# A nanobody against a Suppressor of fused domain protein

A tryptophan in a proline- and glycine-rich loop, beside a helix, marks the binding site on this Suppressor of fused domain protein from Micrococcaceae. All structures and binding effects described here are computed predictions, not experimental measurements.

Target: MAHLVEHLEQYLGTIAVGWSKDADGHPQHAQVIRLVDGPIEGVTSYSTLGLSRYPLAVPGKASVRMELLIMVRSGHFERFVPSILQQLVDGVIHQGRAPLRGEVIGPWGPLDPDTGLEAFYFGIPVYQPKAFATCEDPEGPIVISWLMPLYPAEAGFVSTHGWPALEDLLAEHDPDLTDWRRPSLPVHTI

Starting nanobody: DVQLVESGGGLVQPGGSLRLSCAASGFTSIILLSGWFRQAPGKEREFIGAINGFNGIAYYAISERGRFTISRDNSKNTLYLQMNSLRPEDTAVYYCAAIVNIWGPSPKEEDYDYWGQGTLVTVSS

The two are predicted to dock like this:
């Protein structure tokens, strides 16, 4: 835990708030933390803390240790982010299966009333230095999985064309993935 | 494990209102989506709307916007459907349903893991 906290603060900013219970007051298996004043101006980061205590299965491979990350423009769409991460971390722990790069969950309705984003893509954190993506912990490495919000059409595109095609579009168009009002990628070819 | 039980159906006059309940039991973790469906006599079951387990935000089939409201009681693990301005064509068996598996594409009717037995709503003078 101390190595993980140090790793997260080094790259994401100072821990300001933590949640150990869901919106209904039930205890969580892992905490959600809000990190502020990080190196990316105008961005607030939300991370799970303690998902890594639960080994997650990878088909045909050794289990992995992981934490989940959401980044969002400060003050805009933050209100529901803690509860989103709380539900996701519980789901991941309950099912015991690692979310892998390129996988999509949803669309399952809007993430916030003021956005059309309804899904998440699991990716490698590209807004931080390469070293951020893995925390070197004495009990084994911990992977930082970045959740990129997607529009329903973008989630459909991944289902049809595969995740490398989505990442090609991201590289080409370079949208602000912390902006929950970002324009949709041009996925309308189907 | 998980059981869903609808209640609150019955006879109501056109223009009236009715509130359906769906009590969930046996849930130990995530309900990803909680939804309402209905099936009128001789028709296929149709989606009314769902409430997102991530943040409690409801969304609706386009045809049902404005008259129906989905909500959830955080303390009772109970889903509600408030129906206003009821019409004879709203006569149907109403079902609640839930998805608990976070993995998968955009949910369709067949992706719902748990279903209630249904409650009959009759809109007639």
């Amino acid at each position: 835990m101390a190595h993980l906290v140090e790793h997260l603060e080094q790259y994401l900013g100072t821990i300001a708030v933590g949640w150990s219970k869901d919106a209904d007051g039930h205890p969580q298996h892992a905490q959600v933390i809000r990190l502020v004043d990080g190196p990316i101006e105008g961005v607030t980061s939300y991370s799970t803390l303690g998902l890594s205590r639960y080994p997650l299965a990878v088909p045909g491979k050794a289990s992995v240790r992981m934490e989940l990350l959401i980044m969002v423009r400060s003050g805009h769409f933050e209100r529901f982010v803690p509860s989103i991460l709380q539900q996701l971390v519980d789901g991941v722990i309950h099912q015991g299966r690692a979310p892998l790069r390129g996988e999509v969950i949803g669309p399952w309705g809007p993430l916030d009333p003021d956005t059309g984003l309804e899904a998440f893509y699991f990716g490698i954190p590209v807004y931080q230095p390469k070293a951020f993506a893995t925390c070197e912990d004495p009990e084994g490495p911990i992977v930082i999985s970045w959740l990129m919000p997607l529009y329903p059409a973008e989630a459909g595109f991944v289902s049809t064309h595969g995740w490398p095609a989505l990442e090609d579009l991201l590289a080409e168009h370079d949208p602000d993935l912390t902006d929950w009002r970002r324009p949709s990628l041009p996925v309308h070819t189907i | 494990d998980v059981q869903l039980v609808e209640s609150g159906g019955g006879l109501v006059q056109p223009g009236g209102s009715l509130r359906l309940s769906c009590a969930a039991s046996g849930f130990t973790s995530i309900i990803l989506l909680s939804g309402w469906f209905r099936q009128a006599p001789g028709k296929e079951r149709e989606f009314i709307g769902a409430i997102n387990g991530f943040n409690g935000i409801a969304y609706y089939a386009i045809s049902e916007r404005g008259r129906f409201t989905i909500s959830r009681d955080n303390s009772k693990n109970t889903l509600y459907l408030q129906m206003n301005s009821l019409r004879p064509e709203d006569t149907a068996v109403y079902y609640c349903a839930a998805i608990v598996n976070i993995w998968g594409p955009s949910p369709k009717e067949e992706d719902y893991d748990y279903w209630g037995q249904g409650t009959l709503v009759t809109v007639s003078s």

Numbering is sequential along each chain, without an antibody scheme. The tryptophan is target W108, and all three binding loops of the nanobody, CDR1, CDR2 and CDR3, touch it. Each variant is made from and compared with the incumbent, the best design so far.

## CDR2 and CDR3 around the target tryptophan

Following I57S, the complex is predicted to be about equally stable. Binder I57, in CDR2, lies against target P110, D112 and P113, whereas serine reaches only P110. The extra reach of isoleucine seems to add little, and the starting design remains the incumbent.

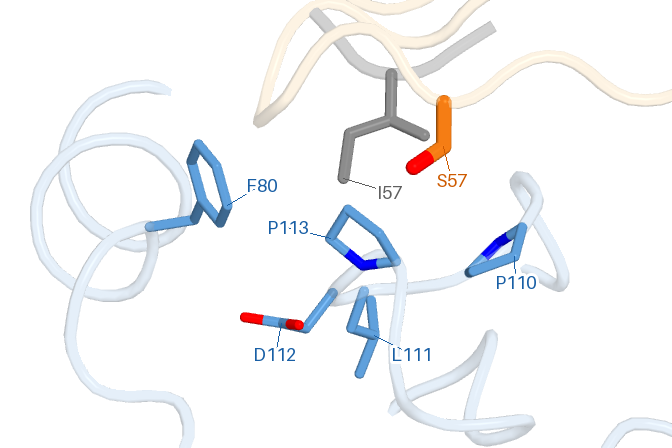
I57S near target P110, D112 and P113, with the old side chain gray, the new one orange and target residues blue. The close-ups each come from a single predicted structure, whose polar contacts are dashed; the text goes by what most predictions agree on, which may be fewer bonds.

One would expect the variant with I102M and G104L, both in CDR3, to bind about as tightly as the incumbent. Methionine keeps the isoleucine's contacts with target G91 and V92 and adds L88 and W108, while leucine, like the glycine before it, only grazes the target. More contact need not mean more affinity, and neither mutation is kept.

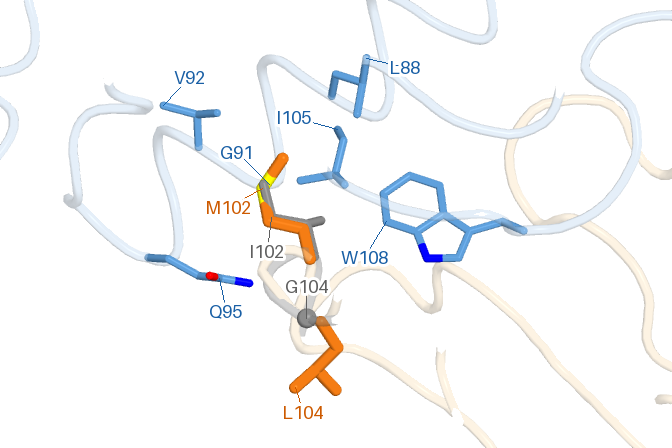
I102M and G104L beside target L88, G91, V92 and W108.

N101P with G104N likely makes the nanobody a far looser binder. Binder N101 rests against target Q95, and binder G104 skims the target's V104 to G106. The variant cannot be placed reliably on the target. Proline may restrict the CDR3 backbone just as a flexible glycine is lost, but the effects cannot be separated.

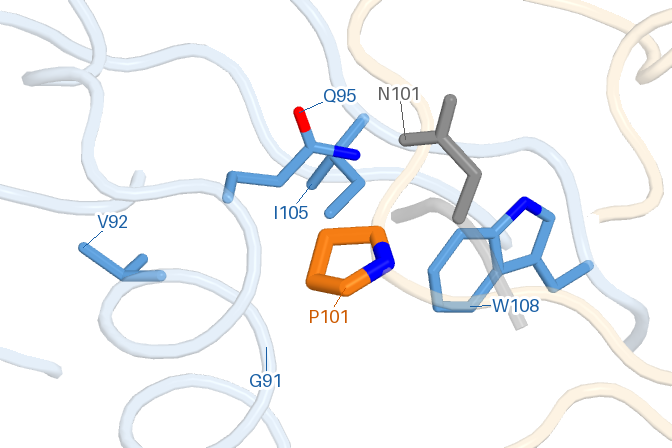
N101P near target G91, V92 and Q95.

Following N52M, N55P and I57V in CDR2, the modelled complex is far less stable. In the incumbent, binder N52 and N55 hydrogen-bond to the target backbone at W108 and L111, respectively. No dependable structure emerges for the variant, but neither methionine nor proline can donate such a bond, which plausibly explains the loss.

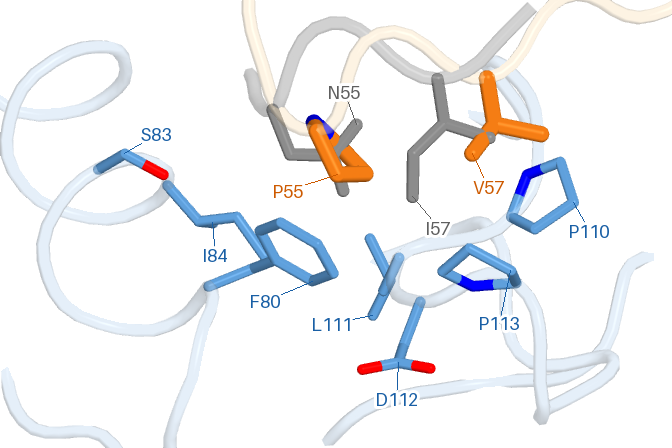
N55P and I57V near target F80, P110, L111 and P113.

The variant with W103E and P107V would be expected to bind far more weakly. Binder W103 nestles among target Q95, R97, A98, P99, I105 and F122, while binder P107 leans on target W108. The variant's placement is uncertain, though a charged glutamate seems a poor substitute for an aromatic ring on this partly nonpolar patch.

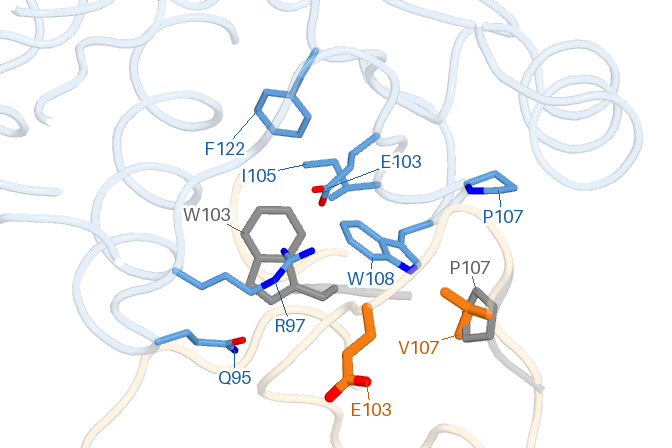
W103E and P107V, laid onto the incumbent's pose, near target R97, I105, W108 and F122.

W103N with the same P107V likely makes a looser binder, again without a trustworthy pose. The loss is milder than with glutamate, suggesting that position 103 tolerates a neutral amide better than a negative charge. Both variants lack the tryptophan ring, but the shared valine may bear some of the cost.

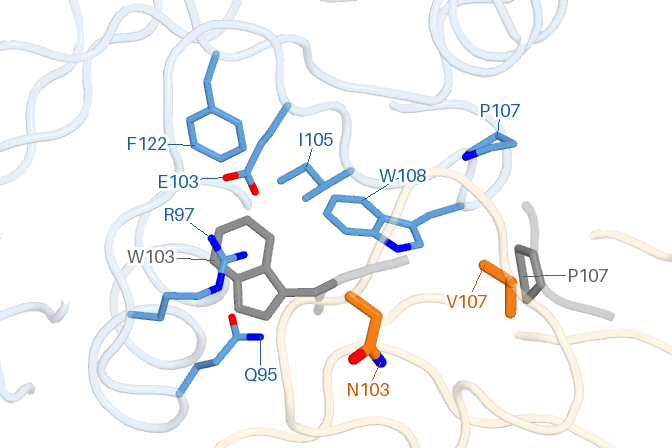
W103N and P107V near target R97, I105, W108 and F122.

Following N55D alone, the complex is computed to be far less stable. Binder N55 touches target F80 and bonds to the backbone of target L111. Aspartate has nearly the same shape but is charged and cannot donate a hydrogen bond. The amide therefore seems important, although no reliable structure of the variant confirms why.

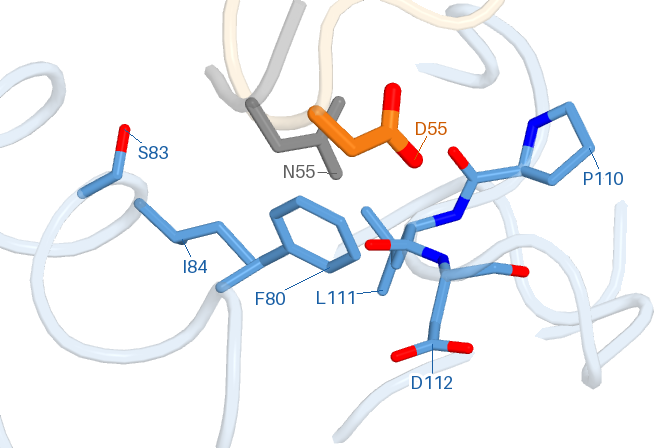
N55D beside target F80, P110, L111 and D112.

## The backbone of the target loop

One would expect the P105N variant to bind far more tightly than the incumbent, which is still the starting design. Binder P105 only brushes target G106, whereas asparagine settles against target P107. Binder Y59 and the backbone of binder G104 gain hydrogen bonds to target W108, although some contacts disappear, including the bond from binder F54 to target S83. Removing the rigid proline may free CDR3 to align with the target loop. This variant becomes the incumbent.

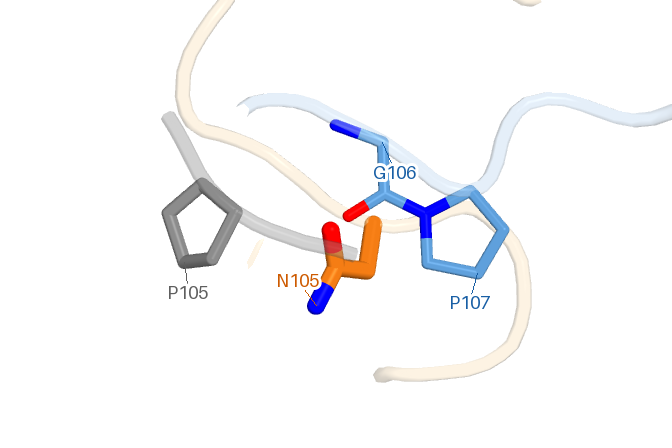
P105N beside target G106 and P107, with the old binder laid onto the new pose.

N55G with N101H likely makes the nanobody a far looser binder. Glycine gives up the asparagine's bonds to the target backbone at P110 and L111 and scarcely reaches F80. Histidine, like the asparagine it replaces, only skims target Q95. The bonds from binder Y59 and G104 to target W108 also vanish. Given the N55D result, position 55 is the likelier cause.

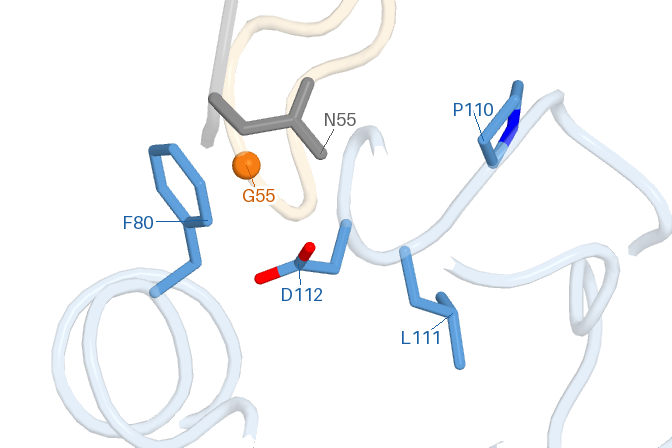
N55G beside target F80, P110 and L111.

## The acidic edges of the site

Following S29R, I99L and P107Y, the predicted complex is more stable, and all three mutations are carried forward. In CDR1, arginine retains the serine's hydrogen bond to target H94 and adds a salt bridge to target D90. In CDR3, tyrosine replaces a proline that no longer makes steady contact, lying against target P107 and hydrogen-bonding to target E118. Binder residue 99 has no lasting contact in either form. Either acidic partner could contribute to the gain.

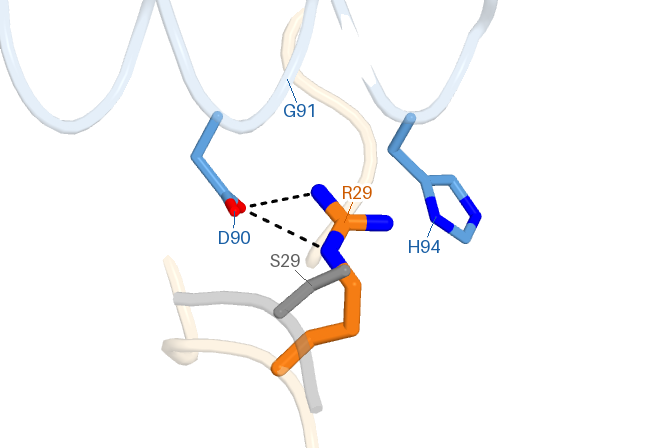
S29R beside target D90, G91 and H94.

One would expect the variant with L32I and S106R to bind more weakly. Isoleucine keeps the leucine's contact with target W108 and adds Q87. Arginine forms a salt bridge with target E118, but the serine's side-chain bond to the backbone of target P107 is lost, as is the bond from binder Y107 to E118. The salt bridge may displace interactions worth more than itself.

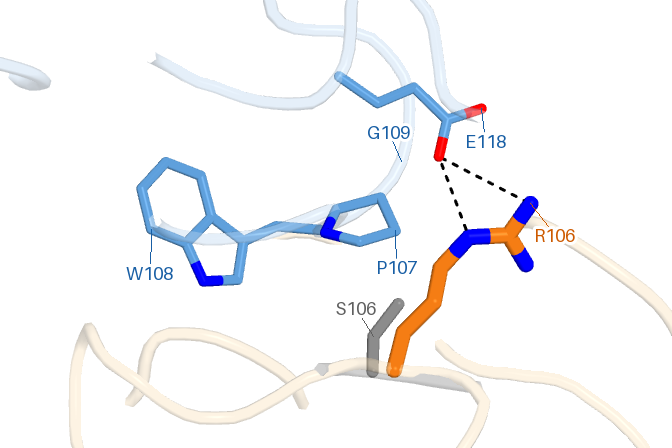
S106R near target P107, W108, G109 and E118.

G104Y with Y107F likely loosens binding. Binder residue 104 keeps its backbone bond to target W108. Phenylalanine, lacking the tyrosine hydroxyl, loses target E118 and hardly meets target P107, and binder S106 loses its side-chain bond. The hydroxyl appears useful, though added bulk at 104 may also matter.

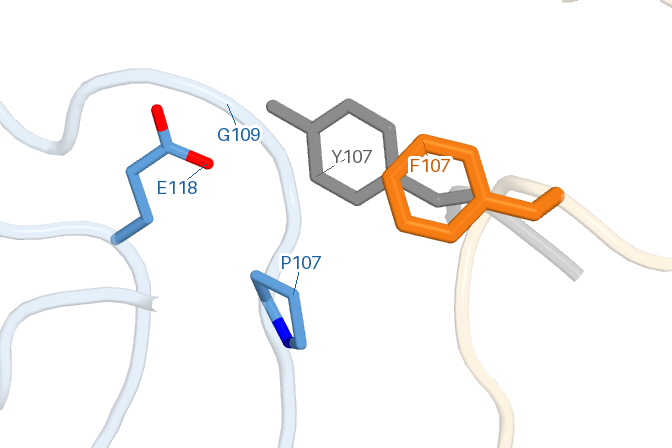
Y107F near target P107, G109 and E118.

## Between the target helix and loop

Following L33V and E109P, the modelled complex is more stable, and this variant becomes the incumbent. Valine touches target W108 as leucine does, and neighbouring binder L32 now reaches target Q87. Binder residue 109 makes no steady contact before or after. Proline might stiffen CDR3, but the contacts do not clearly explain the gain.

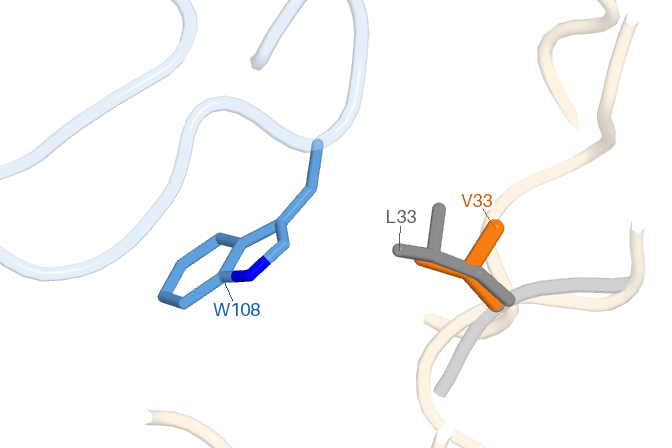
L33V beside target W108.

The variant with R29K, F54L and Y59M would be expected to bind more weakly. Binder F54 spans target S83, I84 and Q87 on the helix and W108 and L111 on the loop, whereas leucine reaches only I84 and Q87. Methionine preserves the tyrosine's packing but not its bond to the backbone of target W108, and lysine has less hold on target H94 than arginine. Any of these losses could contribute.

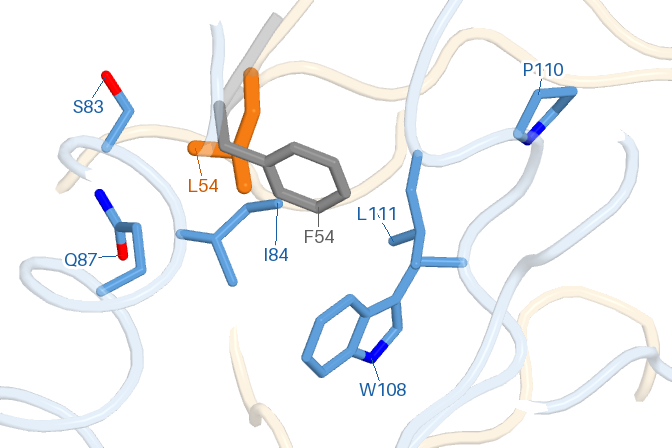
F54L among target S83, I84, Q87, W108 and L111.

G53T with S106L likely makes a looser binder. Threonine hydrogen-bonds to target Q87 in place of the glycine backbone, but binder I30 and F54 lose their packing there. Leucine keeps the main-chain pairing with target P107 but lacks the serine's hydroxyl bond. As with S106R, this hints that a small polar side chain suits position 106.

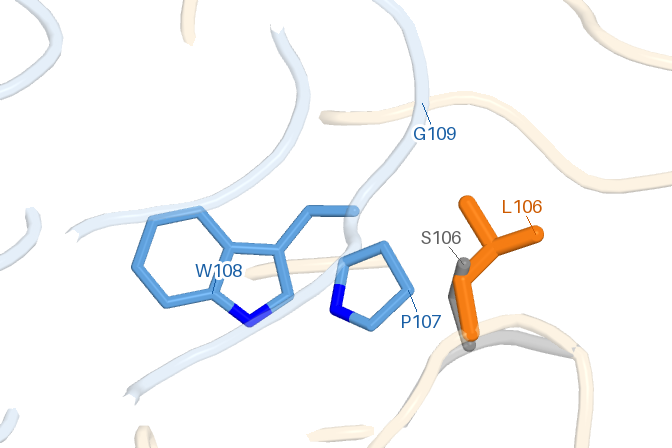
S106L beside target P107, W108 and G109.

Following N52W, the complex is predicted to be less stable. Binder N52 bonds to the target backbone at W108 and P110. Tryptophan instead presses against target I84, W108, P110 and L111 and bonds to Q87, while binder G53 and F54 lose their backbone bonds to the helix. The added packing apparently does not repay the disrupted polar network.

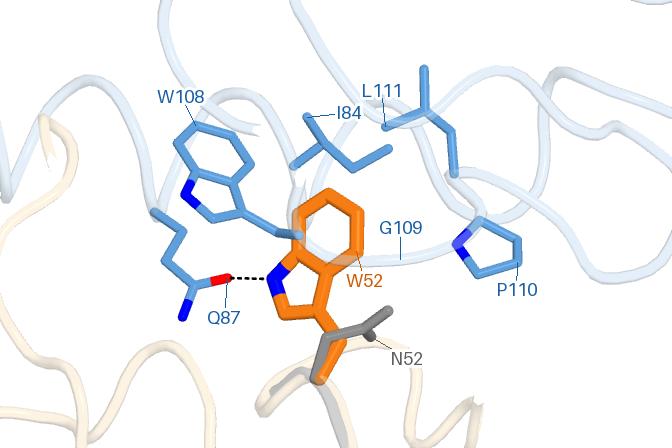
N52W among target I84, Q87, W108, P110 and L111.

## The whole interface

The best design carries S29R, L33V, I99L, P105N, P107Y and E109P. Its interface is modelled with confidence, and it is predicted to bind far more tightly than the start.

Final nanobody: DVQLVESGGGLVQPGGSLRLSCAASGFTRIILVSGWFRQAPGKEREFIGAINGFNGIAYYAISERGRFTISRDNSKNTLYLQMNSLRPEDTAVYYCAALVNIWGNSYKPEDYDYWGQGTLVTVSS

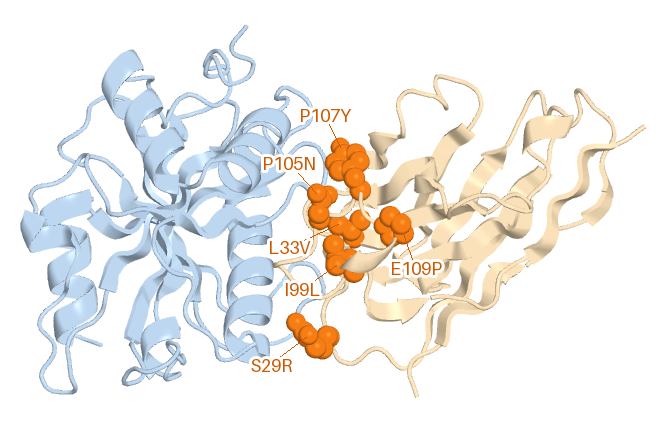
The final complex, with the target pale blue, the binder pale orange and side chains that differ from the start as orange spheres.

The predictions favor a binder that hydrogen-bonds to the target backbone from P107 to L111 while surrounding target W108 with nonpolar side chains. In the binder, that means small amides at 52 and 55, hydroxyls at 59 and 106, and aliphatic residues at 32 and 33. Aromatic rings appear to suit binder position 54, between helix and loop, and 103, near target I105 and F122, while tyrosine at 107 reaches target E118. Binder R29 touches target H94, although its salt bridge is absent from the final model. Binder positions 57 and 102 tolerate some change.

Single mutations give the clearest evidence, favoring asparagine at binder positions 52, 55 and 105 over tryptophan, aspartate and proline, respectively. The combined mutations also argue against replacing binder W103 with a smaller polar residue, and against trading hydrogen bonds to the target loop for bulk or a new salt bridge.